Student: One methionine on a strand of the target is ringed by aromatic side chains from the binder. What are these two proteins?

Tutor: The target is a HicA family toxin from a type II toxin-antitoxin system of Spirochaetales, and the binder is a three-helix miniprotein of 75 residues. Every structure and outcome here is a computed prediction, with no experiment behind it.

Student: The target sequence is: MPSKLTKLIQKMQSQPNNISFDELCYVLEHIGCVKHATGGSHFVFKIPNASLMLSVPKHKPVKATYIRQAFKIFSLEEKLDEED

The starting binder is: MSEEEKLAEIFKQFLKGLKEARKKVSRKKFIQILKTYLEVFKINEKESKNPKEKEIFRAVIRSLEEMLKAVEEDD

The two are predicted to dock like this:
């Protein structure tokens, strides 16, 4: 049975237009991101000691483009392969 | 420190780290990373309604474009 993390990454891949901000936060924080509520209109997710980050608008809903960006930047496809 | 200044500082540290990472990844991978981040920041800049934030995003975009140009010229 896939983990909750794996299930959410699968959902991000198949349904990028149906991901809540809380679901995105769960995934990014579980892969090592720290969430920074800075800059007034954005959250910044950053892996400490790495040059990987994603800036996501605070506006609702989370647009699919940011879900796809997270997938590319944090190599989430590789996380799916590890669980399989 | 204002919210915009905090954001700019985060992006400065990100850009510094990215320049240092050039040595640690292949040329092809680095180009891919730069193009991915250009897409990210261009969308953020277009969608921002705060003029100071837009300026910060534009500065990051310029820096990424300069890095991309420099890497492509290293043939």
């Amino acid at each position: 049975m896939p983990s909750k993390l794996t299930k959410l990454i699968q959902k991000m891949q198949s349904q990028p237009n149906n991901i809540s901000f809380d679901e995105l936060c769960y995934v990014l924080e579980h892969i090592g991101c720290v969430k920074h509520a800075t800059g007034g209109s954005h959250f910044v997710f950053k892996i400490p000691n790495a040059s990987l980050m994603l800036s996501v608008p605070k506006h609702k809903p989370v647009k699919a483009t940011y879900i796809r960006q997270a997938f590319k930047i944090f190599s989430l496809e590789e996380k799916l392969d590890e669980e399989d | 420190m204002s919210e915009e200044e905090k954001l700019a500082e985060i992006f400065k540290q990100f850009l510094k780290g990215l320049k240092e990472a050039r040595k640690k990844v292949s040329r092809k991978k680095f180009i891919q990373i730069l193009k991915t981040y250009l897409e990210v920041f261009k969308i953020n800049e277009k969608e921002s309604k705060n003029p100071k934030e837009k300026e910060i995003f534009r500065a990051v975009i310029r820096s990424l474009e300069e890095m991309l140009k420099a890497v492509e010229e290293d043939d």

Each candidate edits the best binder so far, the incumbent. Take Ile10 to Leu, in helix 1, where the isoleucine rests against the target's His36. Does it loosen the binder's hold?

Tutor: No, the predicted hold is about the same, so Ile10 stays. Leucine keeps the contact with His36 and also reaches the target's Val44, with no evident benefit.

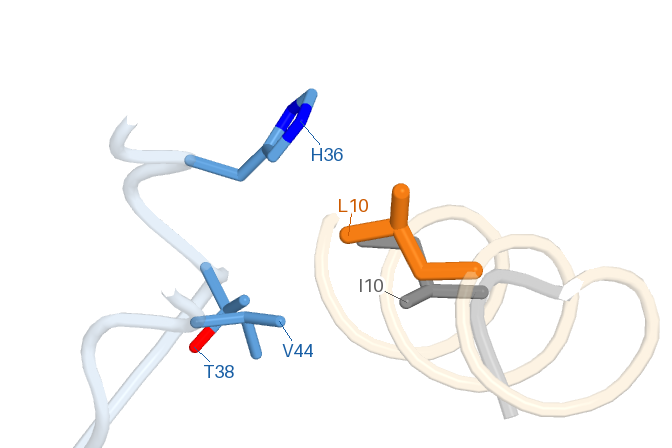
Ile10 to Leu near the target's His36, Thr38 and Val44, with the old side chain gray, the new one orange and target residues blue. Each close-up shows one of several predicted models, with close polar atoms joined by dashes; the description keeps to bonds found in a majority of the models.

Student: Val40 in helix 2 packs against the target's Gln69 and Ile73. Does Val40 to His compromise recognition?

Tutor: No, predicted recognition improves, and this becomes the incumbent. Histidine lies against the target's Leu54, Ser55, Tyr66 and Gln69, hydrogen bonding to Gln69 and the Ser55 backbone. The ring probably suits this spot between strand and helix because it both fills space and supplies polar partners. The binder's Asn44 also gains bonds to the target's His42 and Ser55.

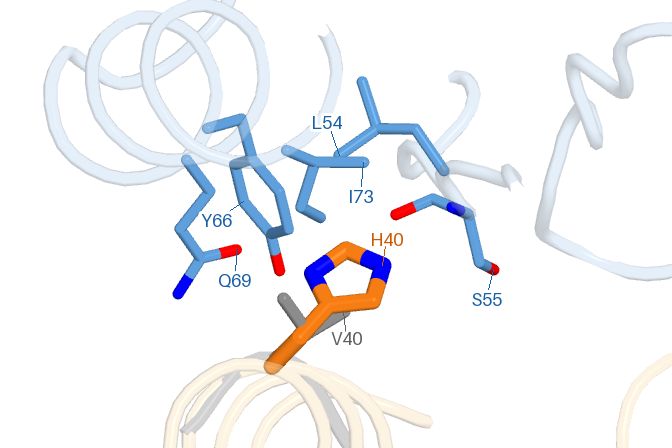
Val40 to His among the target's Leu54, Ser55, Tyr66, Gln69 and Ile73.

Student: Consider Ala21 to Val with Glu47 to Lys. The alanine grazes the target's Ser51, while the glutamate touches Tyr66 and forms a salt bridge with Lys63. Is affinity enhanced?

Tutor: No, predicted affinity is diminished, and both edits are dropped. Valine still only grazes Ser51. Lysine gives up the salt bridge and the Tyr66 contact and puts positive charge beside Lys63, the likelier cause, though it isn't tested alone.

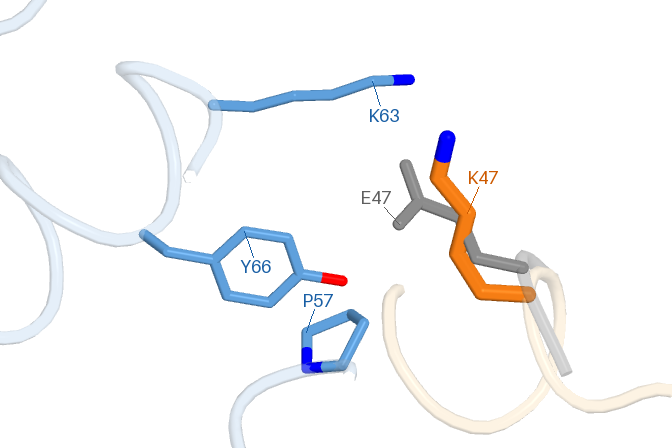
Glu47 to Lys near the target's Pro57, Lys63 and Tyr66.

Student: What about Gly17 to Gln with Glu47 to Asp? The glycine's backbone bonds to the target's Ser51, and the glutamate engages Lys63 and Tyr66. Does the hold weaken?

Tutor: No, the modelled hold becomes firmer, and both edits carry forward. Glutamine hydrogen bonds to the target's Lys46 and packs against Ala50 and Ser51. The shorter aspartate preserves the salt bridge and the hydrogen bond to Tyr66. A side chain where glycine had none may help, but the credit can't be divided.

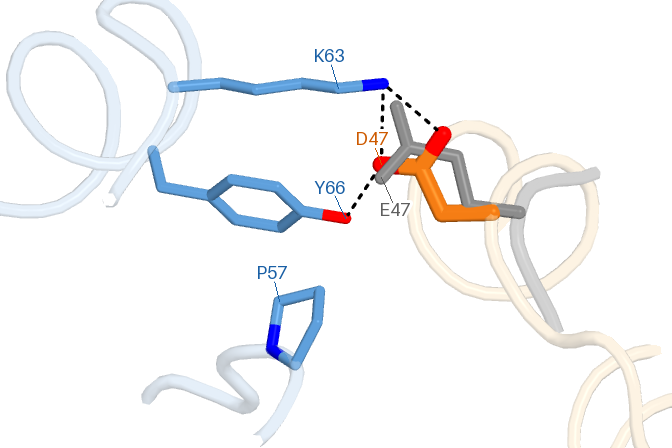
Glu47 to Asp beside the target's Pro57, Lys63 and Tyr66.

Student: Leu18 leans on the target's Ser51, and Asn44 hydrogen bonds to its His42 and Ser55. Does Leu18 to Ile with Asn44 to Lys compromise recognition?

Tutor: Yes, predicted recognition falls sharply, so neither is kept. Isoleucine hardly reaches Ser51, and the binder's Tyr37 stops packing on the target's Met53. Lysine still bonds to His42 and Ser55, so lost partners there don't explain it. Its length or charge may fit poorly, or the branched isoleucine may be responsible.

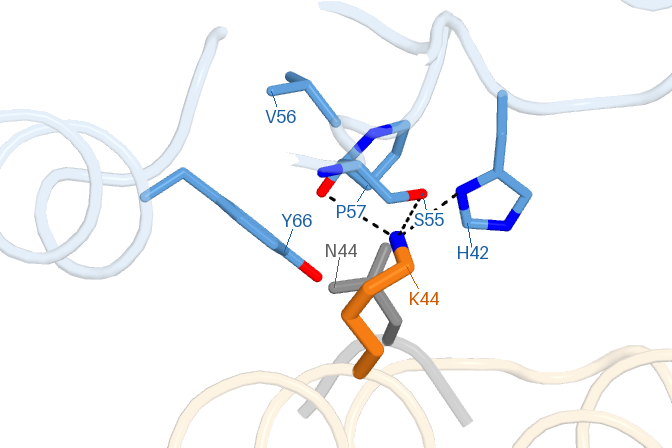
Asn44 to Lys near the target's His42, Ser55, Val56, Pro57 and Tyr66.

Student: Phe14 covers the target's Ser51 and Met53, and Asp47 pairs with its Lys63 and Tyr66. Does Phe14 to Tyr with Asp47 to Ser enhance affinity?

Tutor: No, computed affinity is greatly diminished, and the incumbent stands. Tyrosine keeps the same neighbors. Serine bonds to Tyr66 but cannot form the salt bridge, again suggesting that position 47 needs an acid. The added hydroxyl at 14 could also matter, and the binder's Tyr37 and Glu53 lose bonds to the target's Ser51 and His42, respectively.

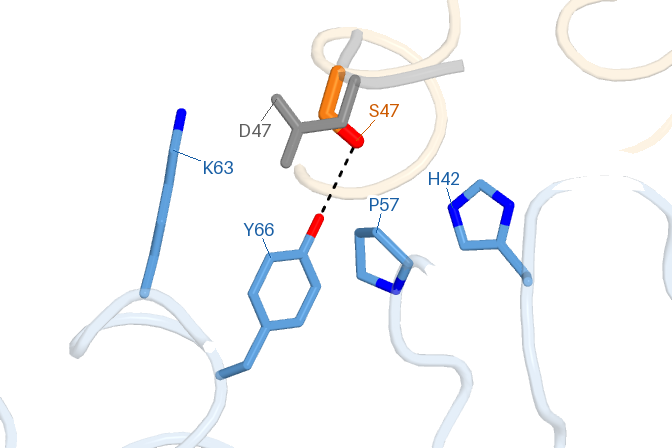
Asp47 to Ser near the target's His42, Pro57, Lys63 and Tyr66.

Student: Take Ile10 to Val with Gln17 to Met. Ile10 touches the target's His36, while Gln17 bonds to Lys46 and lies against Ala50 and Ser51. Is the hold reduced?

Tutor: Yes, the predicted hold is reduced, and both are discarded. Valine trades His36 for Val44. Methionine lies along the target's loop from Asn49 to Ser51 but lacks the amide that bonded to Lys46. Either loss could account for the result.

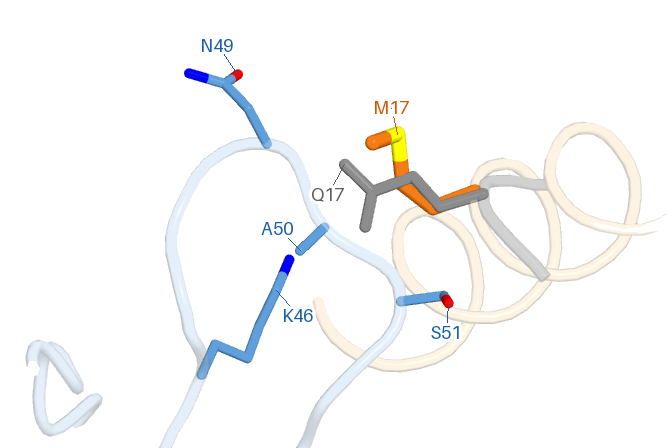
Gln17 to Met beside the target's Lys46, Asn49, Ala50 and Ser51.

Student: In helix 2, Thr36 contacts the target's Lys72, and Ile43 contacts Thr65 and Tyr66. Does Thr36 to Leu with Ile43 to Glu compromise recognition?

Tutor: No, recognition is predicted to improve, giving a new incumbent. Leucine reaches both Lys72 and Ile73. Glutamate retains the old packing and adds a salt bridge to Lys63 and a backbone hydrogen bond to Tyr66. Both plausibly help, one covering nonpolar surface and the other complementing charge, even though the binder's Lys46 now sits near the target's Lys63.

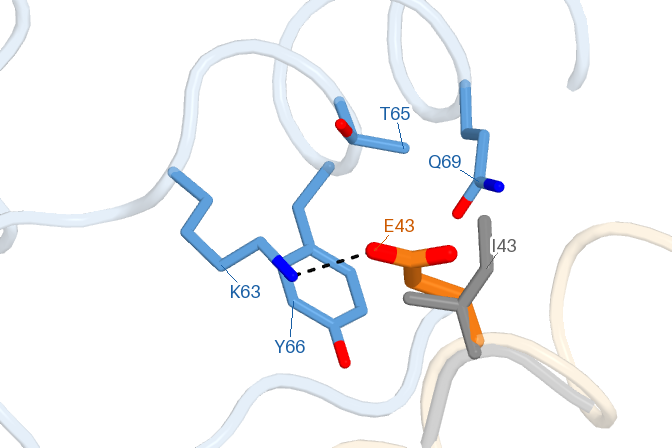
Ile43 to Glu among the target's Lys63, Thr65, Tyr66 and Gln69.

Student: Tyr37 bonds to the target's backbone at Ser51 and Met53 and packs on Met53 and Ile73. Glu53, in the binder's helix 3, bonds to Ser41 and His42. Does Tyr37 to Trp with Glu53 to Asp enhance affinity?

Tutor: No, modelled affinity is diminished, so both original residues remain. Tryptophan packs against the target's Leu52, Met53 and Ile73 but loses the backbone bonds, presumably for lack of the hydroxyl. Aspartate keeps a bond to Ser41 and loses His42. Extra bulk apparently doesn't repay the missing hydrogen bonds.

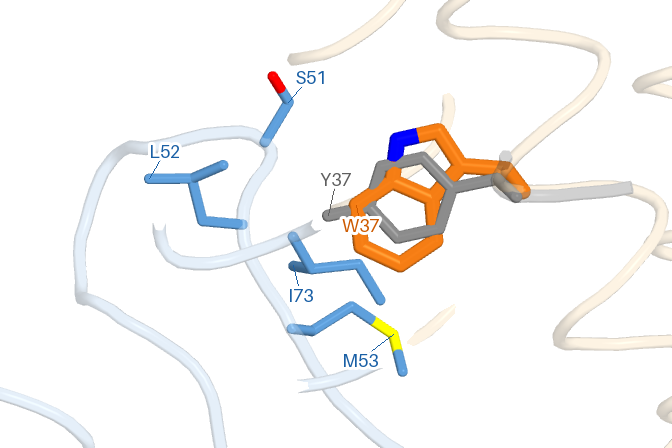
Tyr37 to Trp beside the target's Ser51, Leu52, Met53 and Ile73.

Student: Met1 has no lasting contact, while Phe11 touches the target's Val44, Met53 and Ser55. Does Met1 to Ser with Phe11 to Met loosen the hold?

Tutor: No, the computed hold becomes firmer, and both edits join the incumbent. Serine has no lasting contact either, and Met11 touches only Met53. The binder's Glu3 gains a backbone-to-backbone bond with the target's Gly39. Perhaps a flexible side chain lets helix 1 settle, but the contacts offer no clear explanation.

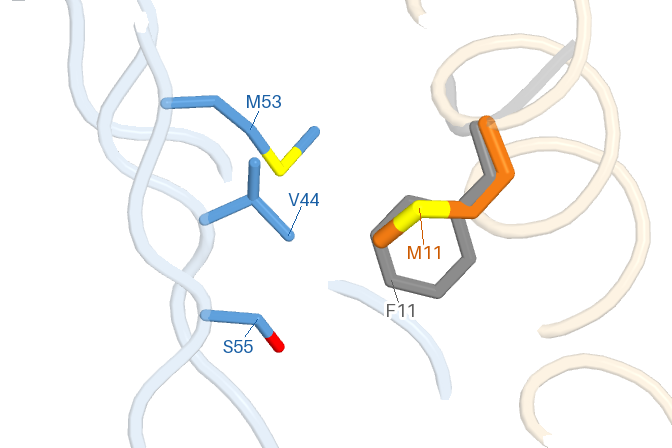
Phe11 to Met near the target's Val44, Met53 and Ser55.

Student: Does Phe14 to Ile, replacing the ring over the target's Ser51 and Met53, compromise recognition?

Tutor: Yes, predicted recognition is compromised, and Phe14 stays. Isoleucine touches the target's Lys46 and Met53 but leaves Ser51, and the binder's Met11 loses Met53. The broad ring probably covers this patch better than a branched side chain can.

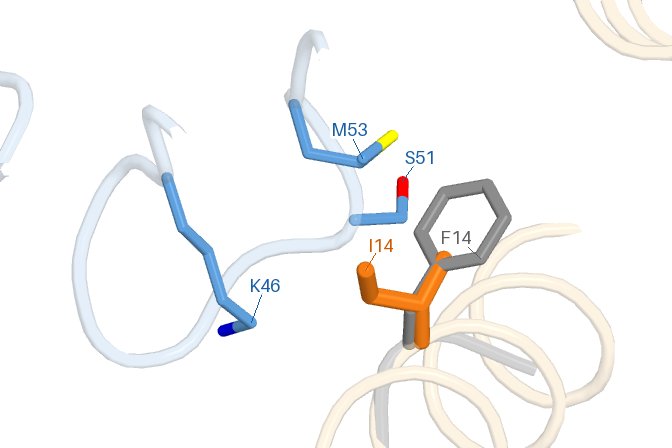
Phe14 to Ile near the target's Lys46, Ser51 and Met53.

Student: Lys52 in helix 3 makes no persistent contact with the target. Does Lys52 to Ile enhance affinity?

Tutor: No, predicted affinity is comparable, and the edit isn't adopted. Isoleucine makes no persistent contact either, which likely explains the indifference.

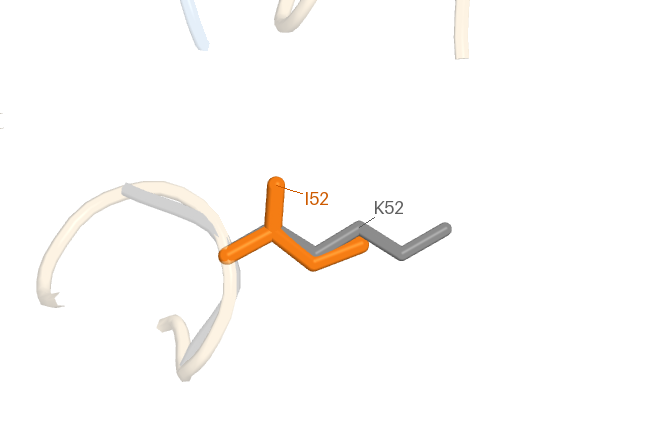
Lys52 to Ile, with no target residue close enough to draw.

Student: Ala21, in helix 1, just brushes the target's Ser51. Does Ala21 to Glu reduce the hold?

Tutor: No, the modelled hold is essentially unaffected, so alanine remains. Glutamate also just brushes Ser51, and its charge seems to find no partner on the target.

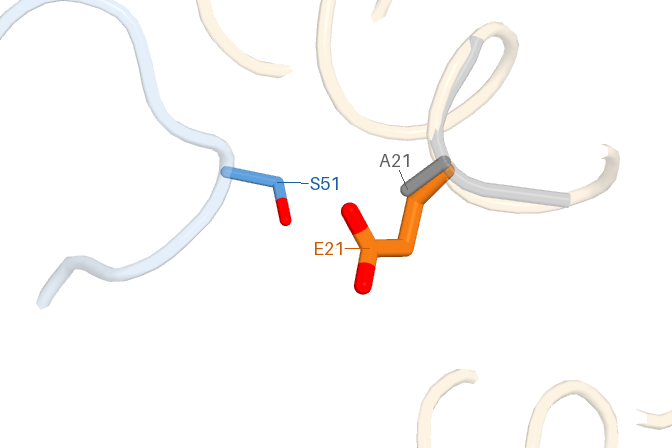
Ala21 to Glu near the target's Ser51.

Student: Suppose Ala21 to Glu comes with Glu4 to His. Ala21 and Glu4 only skim the target's Ser51 and Gly39, respectively. Is recognition compromised?

Tutor: No, predicted recognition is much the same, and the incumbent continues. His4 skims the target's Thr38 and Glu21 skims Ser51, so both appear peripheral. The binder's Glu3 loses its backbone bond to Gly39 without apparent cost.

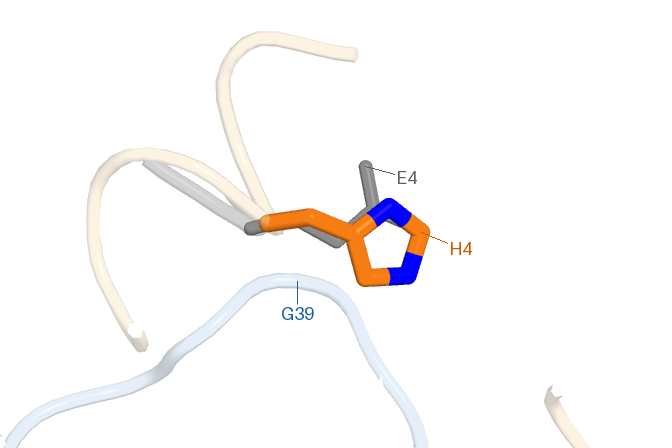
Glu4 to His near the target's Gly39.

Student: Leu18 packs on the target's Ser51, and Asn44 now bonds to the side chain and backbone of Ser55. Does Leu18 to Val with Asn44 to His enhance affinity?

Tutor: No, predicted affinity drops steeply, and neither is retained. Valine scarcely touches Ser51. Histidine spreads across the target's His42, Ser55, Val56, Pro57 and Tyr66, bonding to Ser55 and Tyr66 but losing the Ser55 backbone. The binder's Glu43 also loses its backbone bond to Tyr66. Like the earlier isoleucine and lysine pair, this puts a beta-branched residue at 18 and a larger one at 44, so the two effects can't be separated.

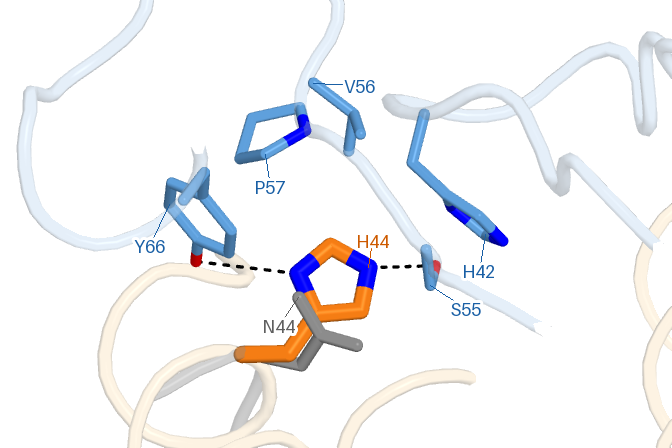
Asn44 to His among the target's His42, Ser55, Val56, Pro57 and Tyr66.

Student: Leu7 rests on the target's Thr38, while the binder's Glu53 touches Gly39 and bonds to Ser41 and His42. Does Leu7 to Arg with Glu53 to Arg reduce the hold?

Tutor: No, the predicted hold is about level, and the edits aren't taken up. Arg7 hydrogen bonds to the side chain and backbone of Thr38. Arg53 keeps a bond to His42 but lets go of Gly39 and Ser41. Gains and losses may cancel, or this region may simply be tolerant.

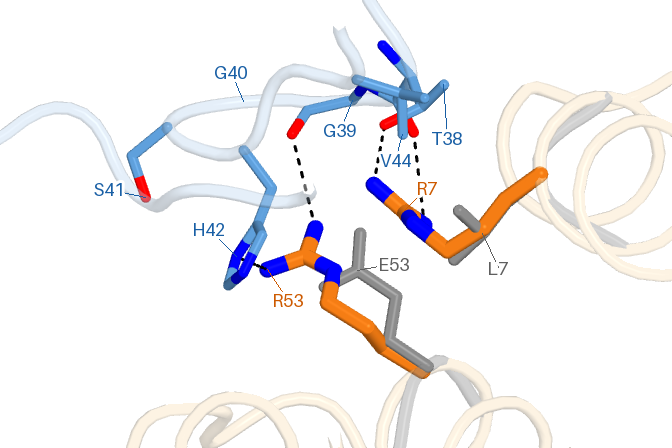
Leu7 to Arg and Glu53 to Arg near the target's Thr38, Gly39, Gly40, Ser41, His42 and Val44.

Student: Which design is best overall?

Tutor: The incumbent carrying Ser1, Met11, Gln17, Leu36, His40, Glu43 and Asp47. It is predicted to bind far better than the start, with a confidently modelled interface. Its sequence is: SSEEEKLAEIMKQFLKQLKEARKKVSRKKFIQILKLYLEHFKENEKDSKNPKEKEIFRAVIRSLEEMLKAVEEDD

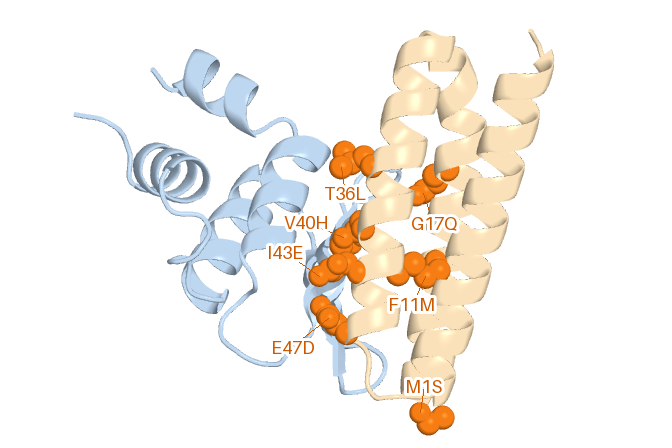
The final complex, with the target pale blue, the binder pale orange and side chains that differ from the start as orange spheres.

Student: What does this target want from a binder?

Tutor: The predictions favor nonpolar cover for the target's Met53, from the binder's Met11, Phe14, Tyr37 and Phe41, with Tyr37 also bonding to the target's backbone. They favor histidine at binder position 40, bridging the target's Ser55 and Gln69, and acids at 43 and 47 facing its Lys63. The favored design also has Gln17 bonding to the target's Lys46, Leu36 against Ile73, Leu18 against Ser51 and a compact Asn44 at Ser55. Of these preferences, only His40 and Phe14 rest on single edits.

They argue against isoleucine at 14 and, from paired edits, against losing the acid at 47, putting tryptophan at 37, or combining a beta-branched residue at 18 with a larger one at 44. Binder positions 4, 21 and 52 seem to offer little, and touching more of the target does not by itself improve predicted binding.